Designing a nanobody against YhgF

A phenylalanine on a loop, right beside an aspartate, was the most distinctive residue of the chosen site on YhgF, a protein from Bacillota. The binder was a nanobody. No affinity was ever measured, and every structure and outcome here was a computed prediction.

Target sequence: MRPERDPRDELPAPLLKKDVLQLEDLKSGMELQGTVRNVVDFGAFVDIGVKQDGLVHISKLTKRFVKHPLDIVSVGDIVTVWVDSVDKQKGRVSLTMLPPGE

Starting nanobody: QVQLQESGGGLVQAGGSLRLSCAASGNVSGIDYMGWYRQAPGKEREFVAGIYDGTGHYADSVKGRFTISRDNAKNTVYLQMNSLKPEDTAVYYCAAQYWGSYYKYWGQGTQVTVSS

Folding the sequences together gives this model.
Amino acid sequence: MRPERDPRDELPAPLLKKDVLQLEDLKSGMELQGTVRNVVDFGAFVDIGVKQDGLVHISKLTKRFVKHPLDIVSVGDIVTVWVDSVDKQKGRVSLTMLPPGE
Amino acid sequence: QVQLQESGGGLVQAGGSLRLSCAASGNVSGIDYMGWYRQAPGKEREFVAGIYDGTGHYADSVKGRFTISRDNAKNTVYLQMNSLKPEDTAVYYCAAQYWGSYYKYWGQGTQVTVSS
């Protein structure tokens, strides 16, 4: 029998505005706001406050088929993203614009 | 500088198959994206297929007929083209991008001609 625990208690809290966000602070499922810095054929690079931009792959922009990422986002857009995974060895962040569980 | 060398183009009848290869050499470190684009006479270069981190993405016109894959050990990307149509006739270009960079590095292109 599992103890009474809310699964949402296992998600990281949003970072404070004044904090310097480091790559090692990022965890899967973390919700962030970011600015679209670059839109390429395979997705959008989003500045989430870490040294390197994170990538929202074209398949993670919306659930339906997307012909080109520019159909969904533009440079300068403020978007809500969730950390999908972090590759600490390469120093890279995969992001999604698909809300968790939806 | 990364250098890209395409191969595998040629003449094929409609319904046939071709496999294109693109070998990357030089500064291959940090190339996370490789893709295929094509340009028919009098038309703009258009996206065909791309691969990032093992996951392929395709233009609607080729989805289900073309398959992109990558051999990271050889720094080579492949485009398997099945059920070819005359409208697939074009010069096919390989492209690569470094992480976060808008700039694409291009190969010289390989001609694919699909006869009816």
């Amino acid at each position: 029998m599992r103890p009474e625990r809310d699964p949402r208690d296992e998600l990281p809290a949003p970072l404070l505005k004044k904090d310097v966000l480091q790559l090692e602070d990022l965890k899967s499922g973390m919700e962030l706001q970011g600015t679209v810095r670059n839109v390429v054929d395979f997705g959008a690079f989003v500045d989430i406050g870490v040294k390197q931009d994170g990538l929202v792959h074209i398949s993670k922009l919306t659930k339906r088929f997307v012909k080109h990422p520019l159909d969904i986002v533009s440079v300068g857009d403020i978007v809500t993203v969730w950390v999908d995974s972090v590759d600490k060895q390469k120093g890279r962040v995969s992001l999604t614009m698909l809300p968790p569980g939806e | 500088q990364v250098q890209l060398q395409e191969s595998g183009g040629g003449l094929v009848q409609a319904g046939g198959s071709l496999r294109l290869s693109c070998a990357a050499s030089g500064n291959v470190s940090g190339i996370d994206y490789m893709g295929w684009y094509r340009q028919a006479p009098g038309k703009e270069r258009e996206f065909v297929a791309g691969i990032y981190d093992g996951t392929g993405h395709y233009a609607d016109s080729v989805k289900g007929r073309f398959t992109i894959s990558r051999d990271n050990a050889k720094n080579t990307v492949y485009l398997q083209m099945n059920s070819l149509k005359p409208e697939d006739t074009a010069v096919y270009y390989c492209a690569a991008q470094y992480w976060g960079s808008y700039y694409k590095y291009w190969g010289q292109g390989t001609q694919v001609t699909v006869s009816s």

Numbering ran sequentially along each chain, without an antibody scheme. The loop phenylalanine, target Phe42, met binder Tyr33 in CDR1 and Tyr52 in CDR2. Its neighbour Asp41 took a hydrogen bond from binder Tyr37 and a salt bridge from binder Lys104, while Trp99 in CDR3 lay against the target's strands. Each candidate was made from the best design so far, the incumbent, and compared with it.

When introduced into this binder, W99V impaired predicted binding. The tryptophan had covered target Phe45, Gly54, Leu55 and Arg92 and hydrogen-bonded to the backbone of Asp53. The valine variant could not be placed reliably. Its small side chain, with no hydrogen-bond donor, probably could not stand in for the broad indole ring.

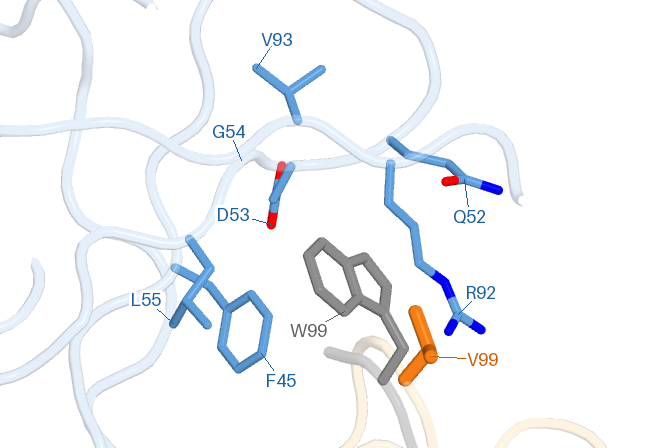
W99V overlaid on the earlier pose near target Phe45, Leu55 and Arg92, with the old side chain gray, the new one orange and target residues blue. Each close-up shows one of several predicted models, with close polar atoms joined by dashes; the text counts only contacts that most of the models share.

With Y102T in CDR3, the incumbent was outperformed in predicted binding. The tyrosine had only grazed target Asn38, Val39 and Val40, whereas threonine settled against Asn38. A compact polar side chain apparently suited this spot better than a large ring, and Thr102 was carried forward.

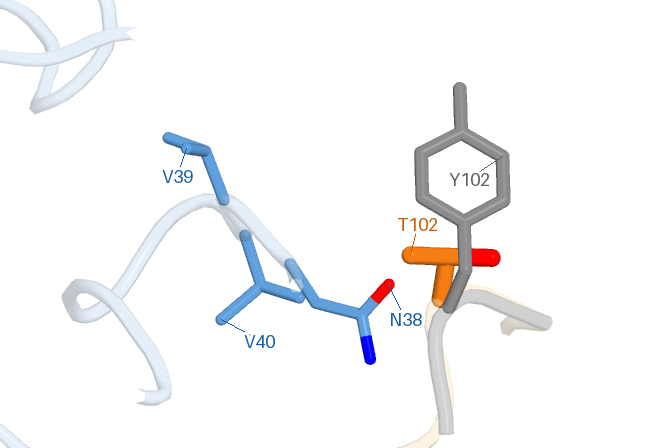
Y102T beside target Asn38, Val39 and Val40.

What K104R in CDR3 did to predicted binding was reduce it. Arginine preserved the lysine's positive charge and its salt bridge to target Asp41, and added packing against that residue. These contacts did not explain the decline. Lys104 stayed.

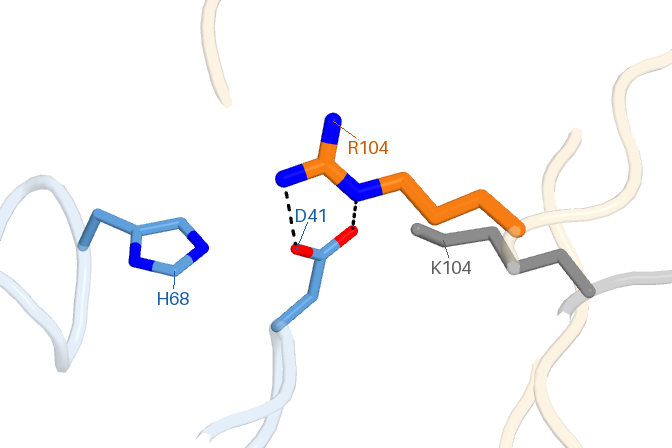
K104R with target Asp41 and His68.

Relative to the incumbent, Y33K made the nanobody a far poorer predicted binder. The CDR1 tyrosine had rested against target Phe42, and with lysine no dependable pose emerged. A flexible, charged chain was presumably a poor partner for the nonpolar face of a phenyl ring.

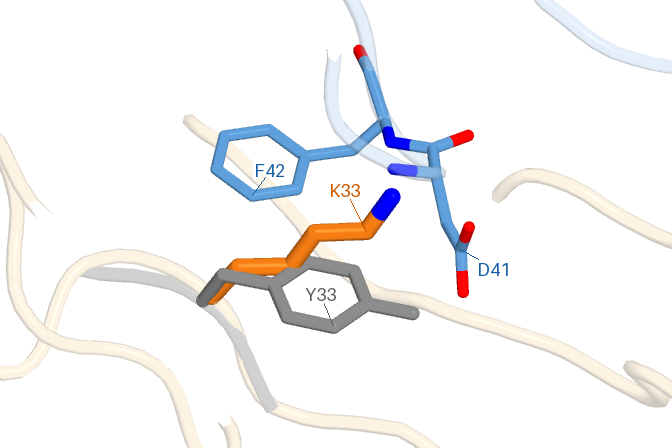
Y33K overlaid on the earlier pose, with target Asp41 and Phe42.

Introducing G100N into CDR3 improved predicted binding. Glycine had offered only a backbone hydrogen bond to target Asn38. Asparagine kept it, added hydrogen bonds to target Asn38 and Asp53, and leaned on Phe45, while binder Gln97 gained contact with target Phe42. An amide, able both to donate and to accept hydrogen bonds, seemed well matched to this polar patch. Asn100 joined the incumbent.

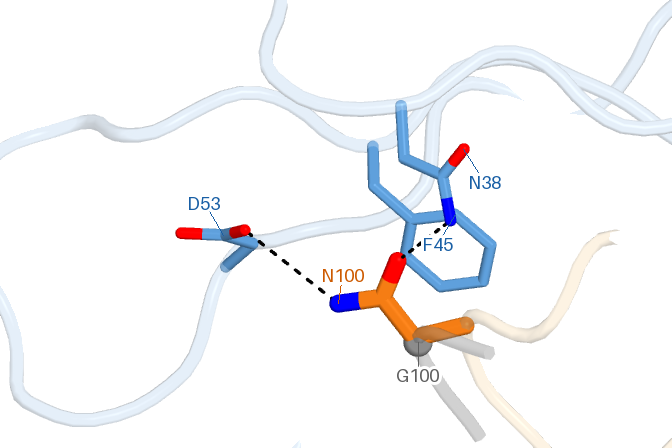
G100N among target Asn38, Phe45 and Asp53.

When W99Y and N100R were made together, the incumbent remained by far the better predicted binder. Trp99's contacts with target Phe45, Leu55 and Arg92 disappeared, along with Asn100's hydrogen bonds, and the nanobody docked differently. Tyr99 merely brushed target Arg37, while Arg100 lay against target Val75 with its positive charge close to that of Arg37. Repulsion may have contributed, but neither substitution could be blamed alone.

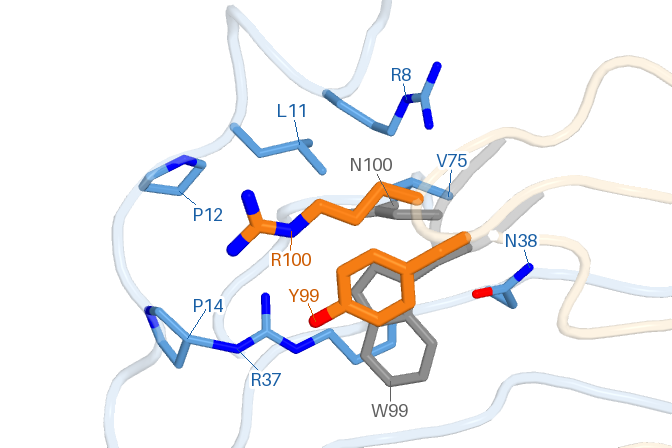
W99Y and N100R near target Arg37, Asn38 and Val75, with the old binder overlaid on the new pose.

The effect of Y52V with K104S was to reduce predicted binding greatly. Binder Tyr52 had spanned target Phe42, Leu55 and His57, but valine reached only Leu55. Serine, short and uncharged, lost the lysine's salt bridge to target Asp41 and found no lasting partner. Aromatic packing and a charge pair went at once, so their costs could not be separated.

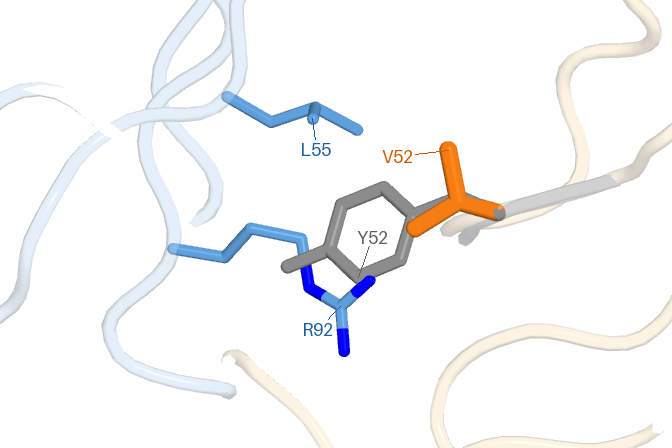
Y52V near target Leu55 and Arg92, with the old binder overlaid on the new pose.

Relative to the incumbent, W99D with T102Y gave a much poorer predicted binder. A small acid replaced the ring that had covered target Phe45, Leu55 and Arg92, and tyrosine returned where threonine now lightly touched target Asn38, Val39 and Val40. The complex could not be modelled with confidence. Earlier candidates had favored both tryptophan and threonine, so both changes may have hurt.

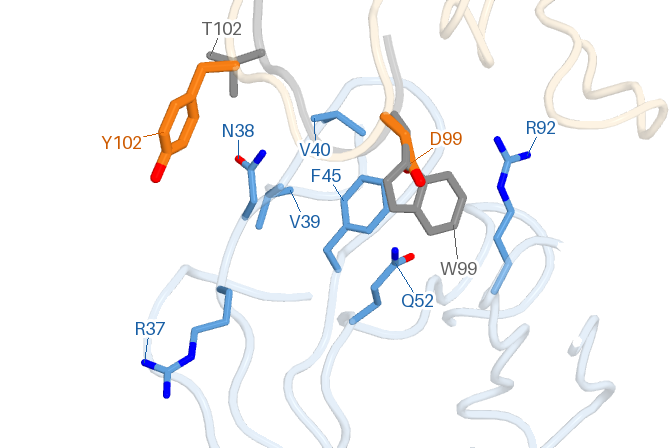
W99D and T102Y with target Asn38, Val39, Val40, Phe45 and Arg92.

When introduced together into CDR3, Y98R and S101V improved predicted binding. Tyr98 had lacked any persistent target contact, and arginine only skimmed target Phe42. Valine, like the serine before it, brushed target Asn38 and Val40. Nearby, binder Gln97 traded its contact with target Phe42 for a hydrogen bond to the Asp41 backbone. The benefit may therefore have been indirect, through the shape of the loop. Both substitutions were kept, with the credit unassigned.

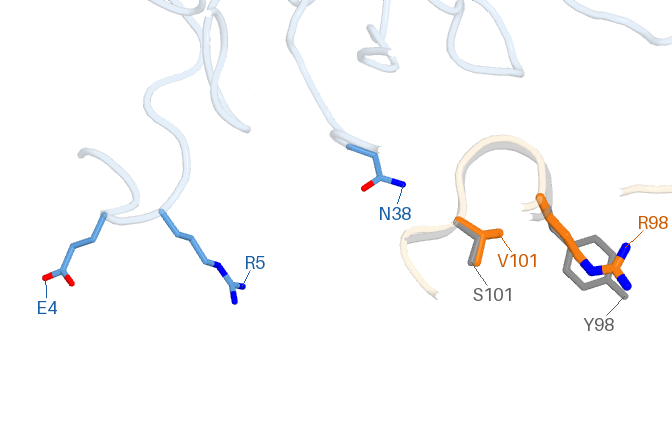
Y98R and S101V with target Glu4, Arg5 and Asn38.

Against a candidate carrying Y33V and Y58D, the incumbent was predicted to be much the better binder. Tyr33 had by now lain against both target Asp41 and Phe42, and valine retained only Phe42. Position 58 in CDR2 grazed target Phe65 with either side chain. Binder Tyr52 also lost target Phe42, and Gln97 lost its hold on Asp41, suggesting that the pair loosened the grip on this whole loop.

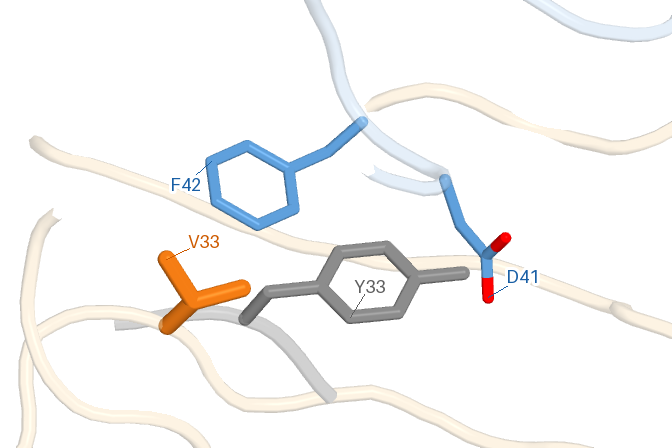
Y33V beside target Asp41 and Phe42.

What Y52K and R98Y together did to predicted binding was reduce it sharply. Lysine replaced the ring that had bridged target Phe42, Leu55 and His57, while the reversion removed an arginine in marginal contact with Phe42. No trustworthy pose was found. Position 52 had more contact to lose, although this candidate did not isolate it.

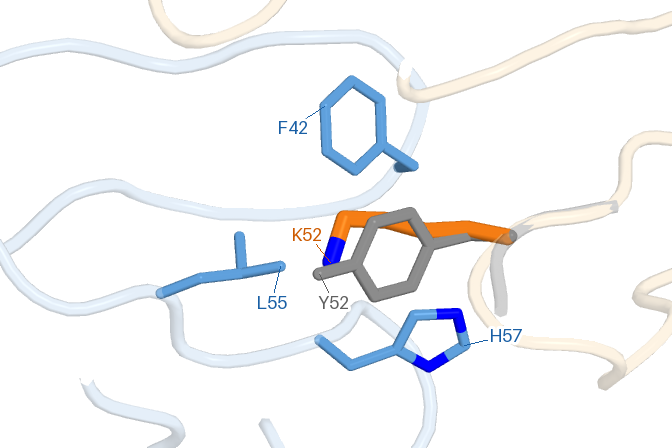
Y52K overlaid on the earlier pose, with target Phe42, Leu55 and His57.

On its own, Y52D made the nanobody a far poorer predicted binder than the incumbent. Aspartate formed a hydrogen bond to target His57 but gave up the tyrosine's packing with Phe42, Leu55 and His57, and binder Gln97 no longer pressed against target Asp41. A polar contact evidently could not replace a broad ring on this largely nonpolar surface, a reading consistent with the valine and lysine candidates.

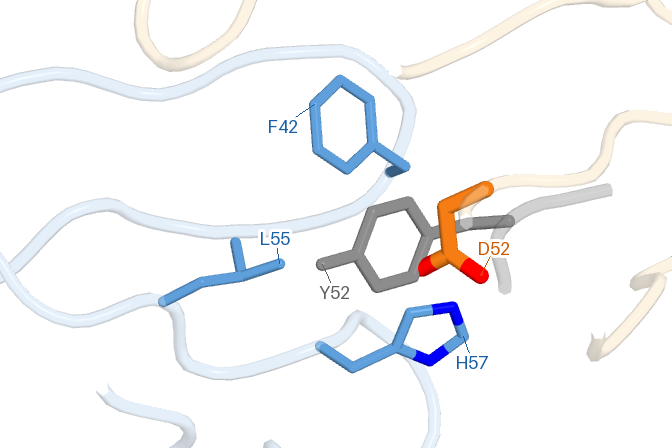
Y52D with target Phe42, Leu55 and His57.

When introduced into the incumbent, the reversion N100G severely impaired predicted binding. The backbone hydrogen bond to target Asn38 survived, but the side-chain bonds to Asn38 and Asp53 and the contact with Phe45 were gone. Binder Gln97 shifted from target Asp41 to Phe42, and a new contact between binder Lys63 and target Phe65 did not compensate. This supported the earlier inference that the asparagine side chain mattered.

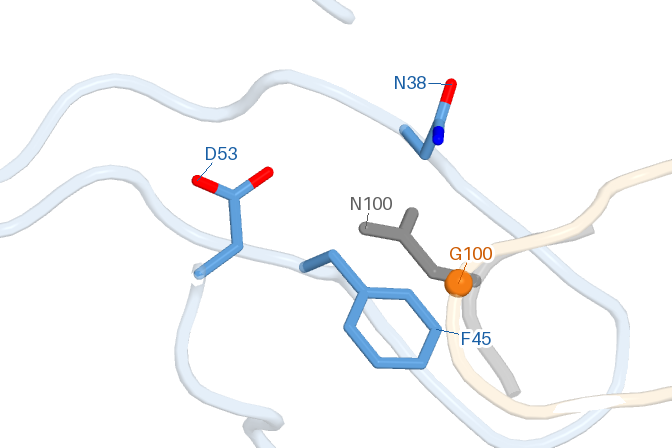
N100G among target Asn38, Phe45 and Asp53.

With T55S in CDR2, the incumbent was roughly matched in predicted binding. Threonine had only just reached target His57, and serine made no consistent contact. The missing methyl group seemed to matter little at this fringe of the interface, and Thr55 stayed.

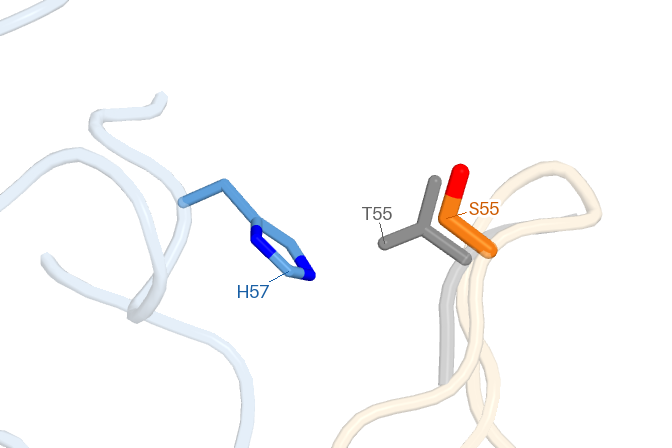
T55S near target His57.

The combined effect of H57T and K104R was to improve predicted binding. The binder's His57, in CDR2, had rested on target Ile58, whereas threonine made only glancing contact with Ile58 and the target's own His57. Arg104 kept the packing and salt bridge that lysine now made with target Asp41, and binder Asn100 lost its hydrogen bond to target Asp53. The contacts did not account for the gain. K104R alone had hurt an earlier design, but the surrounding sequence had since changed and H57T was never tried alone. Both were carried forward.

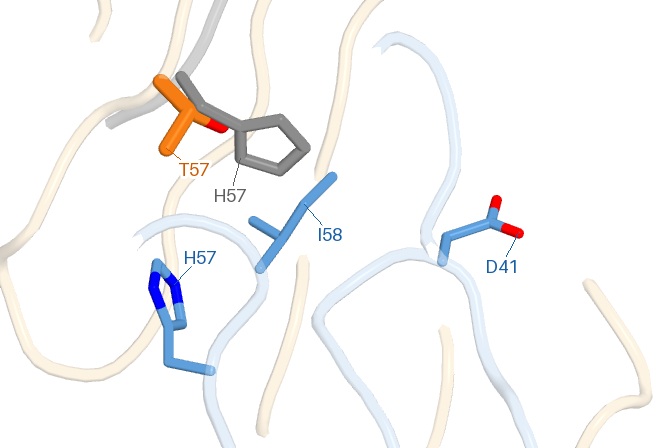
Binder substitution H57T with target Asp41, His57 and Ile58.

Relative to the new incumbent, Q97F made a much poorer predicted binder. The CDR3 glutamine had lain against target Asp41 and hydrogen-bonded to its backbone. Phenylalanine yielded no reliable pose. Its ring could not supply that bond and may have been too bulky and nonpolar beside the aspartate, even with target Phe42 nearby.

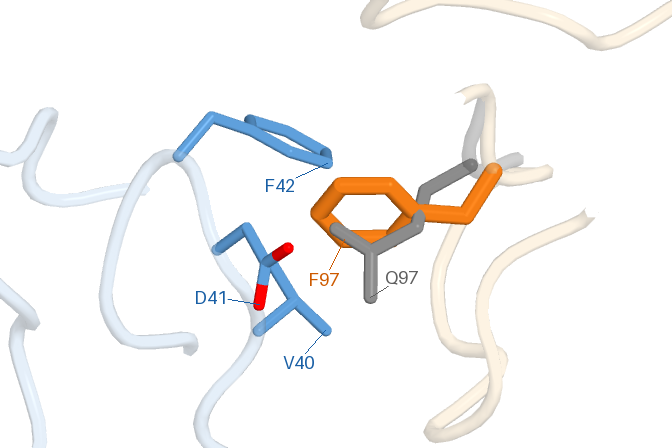
Q97F overlaid on the earlier pose, with target Val40, Asp41 and Phe42.

Introduced alone, W99D greatly impaired predicted binding. Tryptophan had still covered target Phe45, Leu55 and Arg92, and without it the nanobody's placement became uncertain. Aspartate could in principle have paired with Arg92, but the position seemed to need the large indole surface, since candidates with valine or even tyrosine had also lost.

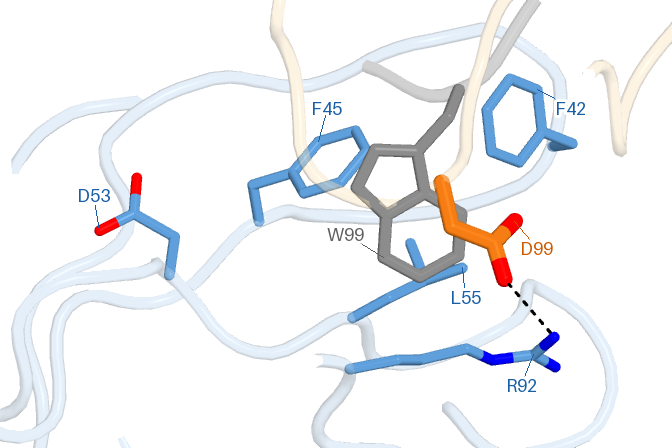
W99D with target Phe42, Phe45, Asp53, Leu55 and Arg92.

The best design overall was thus the one that acquired H57T and K104R on top of Y102T, G100N, Y98R and S101V. It was predicted to bind far better than the starting nanobody, and its interface was modelled with confidence.

Final nanobody: QVQLQESGGGLVQAGGSLRLSCAASGNVSGIDYMGWYRQAPGKEREFVAGIYDGTGTYADSVKGRFTISRDNAKNTVYLQMNSLKPEDTAVYYCAAQRWNVTYRYWGQGTQVTVSS

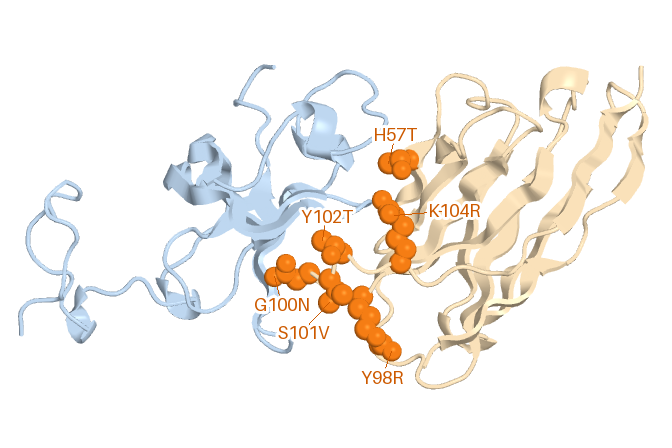
The whole final complex, with the target pale blue, the binder pale orange and the side chains that differ from the start as orange spheres.

The predictions favored a binder that met the target's nonpolar surfaces with aromatic rings: Tyr33 on target Phe42, Tyr52 across Phe42, Leu55 and His57, and Trp99 over Phe45, Leu55 and Arg92. Around these they favored well-placed polar groups, namely the amide of Gln97 at the backbone of target Asp41, the amide of Asn100 at target Asn38, and a positive side chain at position 104 for Asp41. The final model also paired binder Asp32 with target Arg92, binder Tyr37 with target Asp41, and binder Phe47 and Asp60 with target Phe65, although these positions were never varied.

Room for change lay mostly at lightly engaged binder positions such as 55, 57, 98, 101 and 102. The predictions argued against small or charged replacements for the rings at 33, 52 and 99, against a bulky nonpolar ring at 97, and against leaving position 100 without its amide side chain.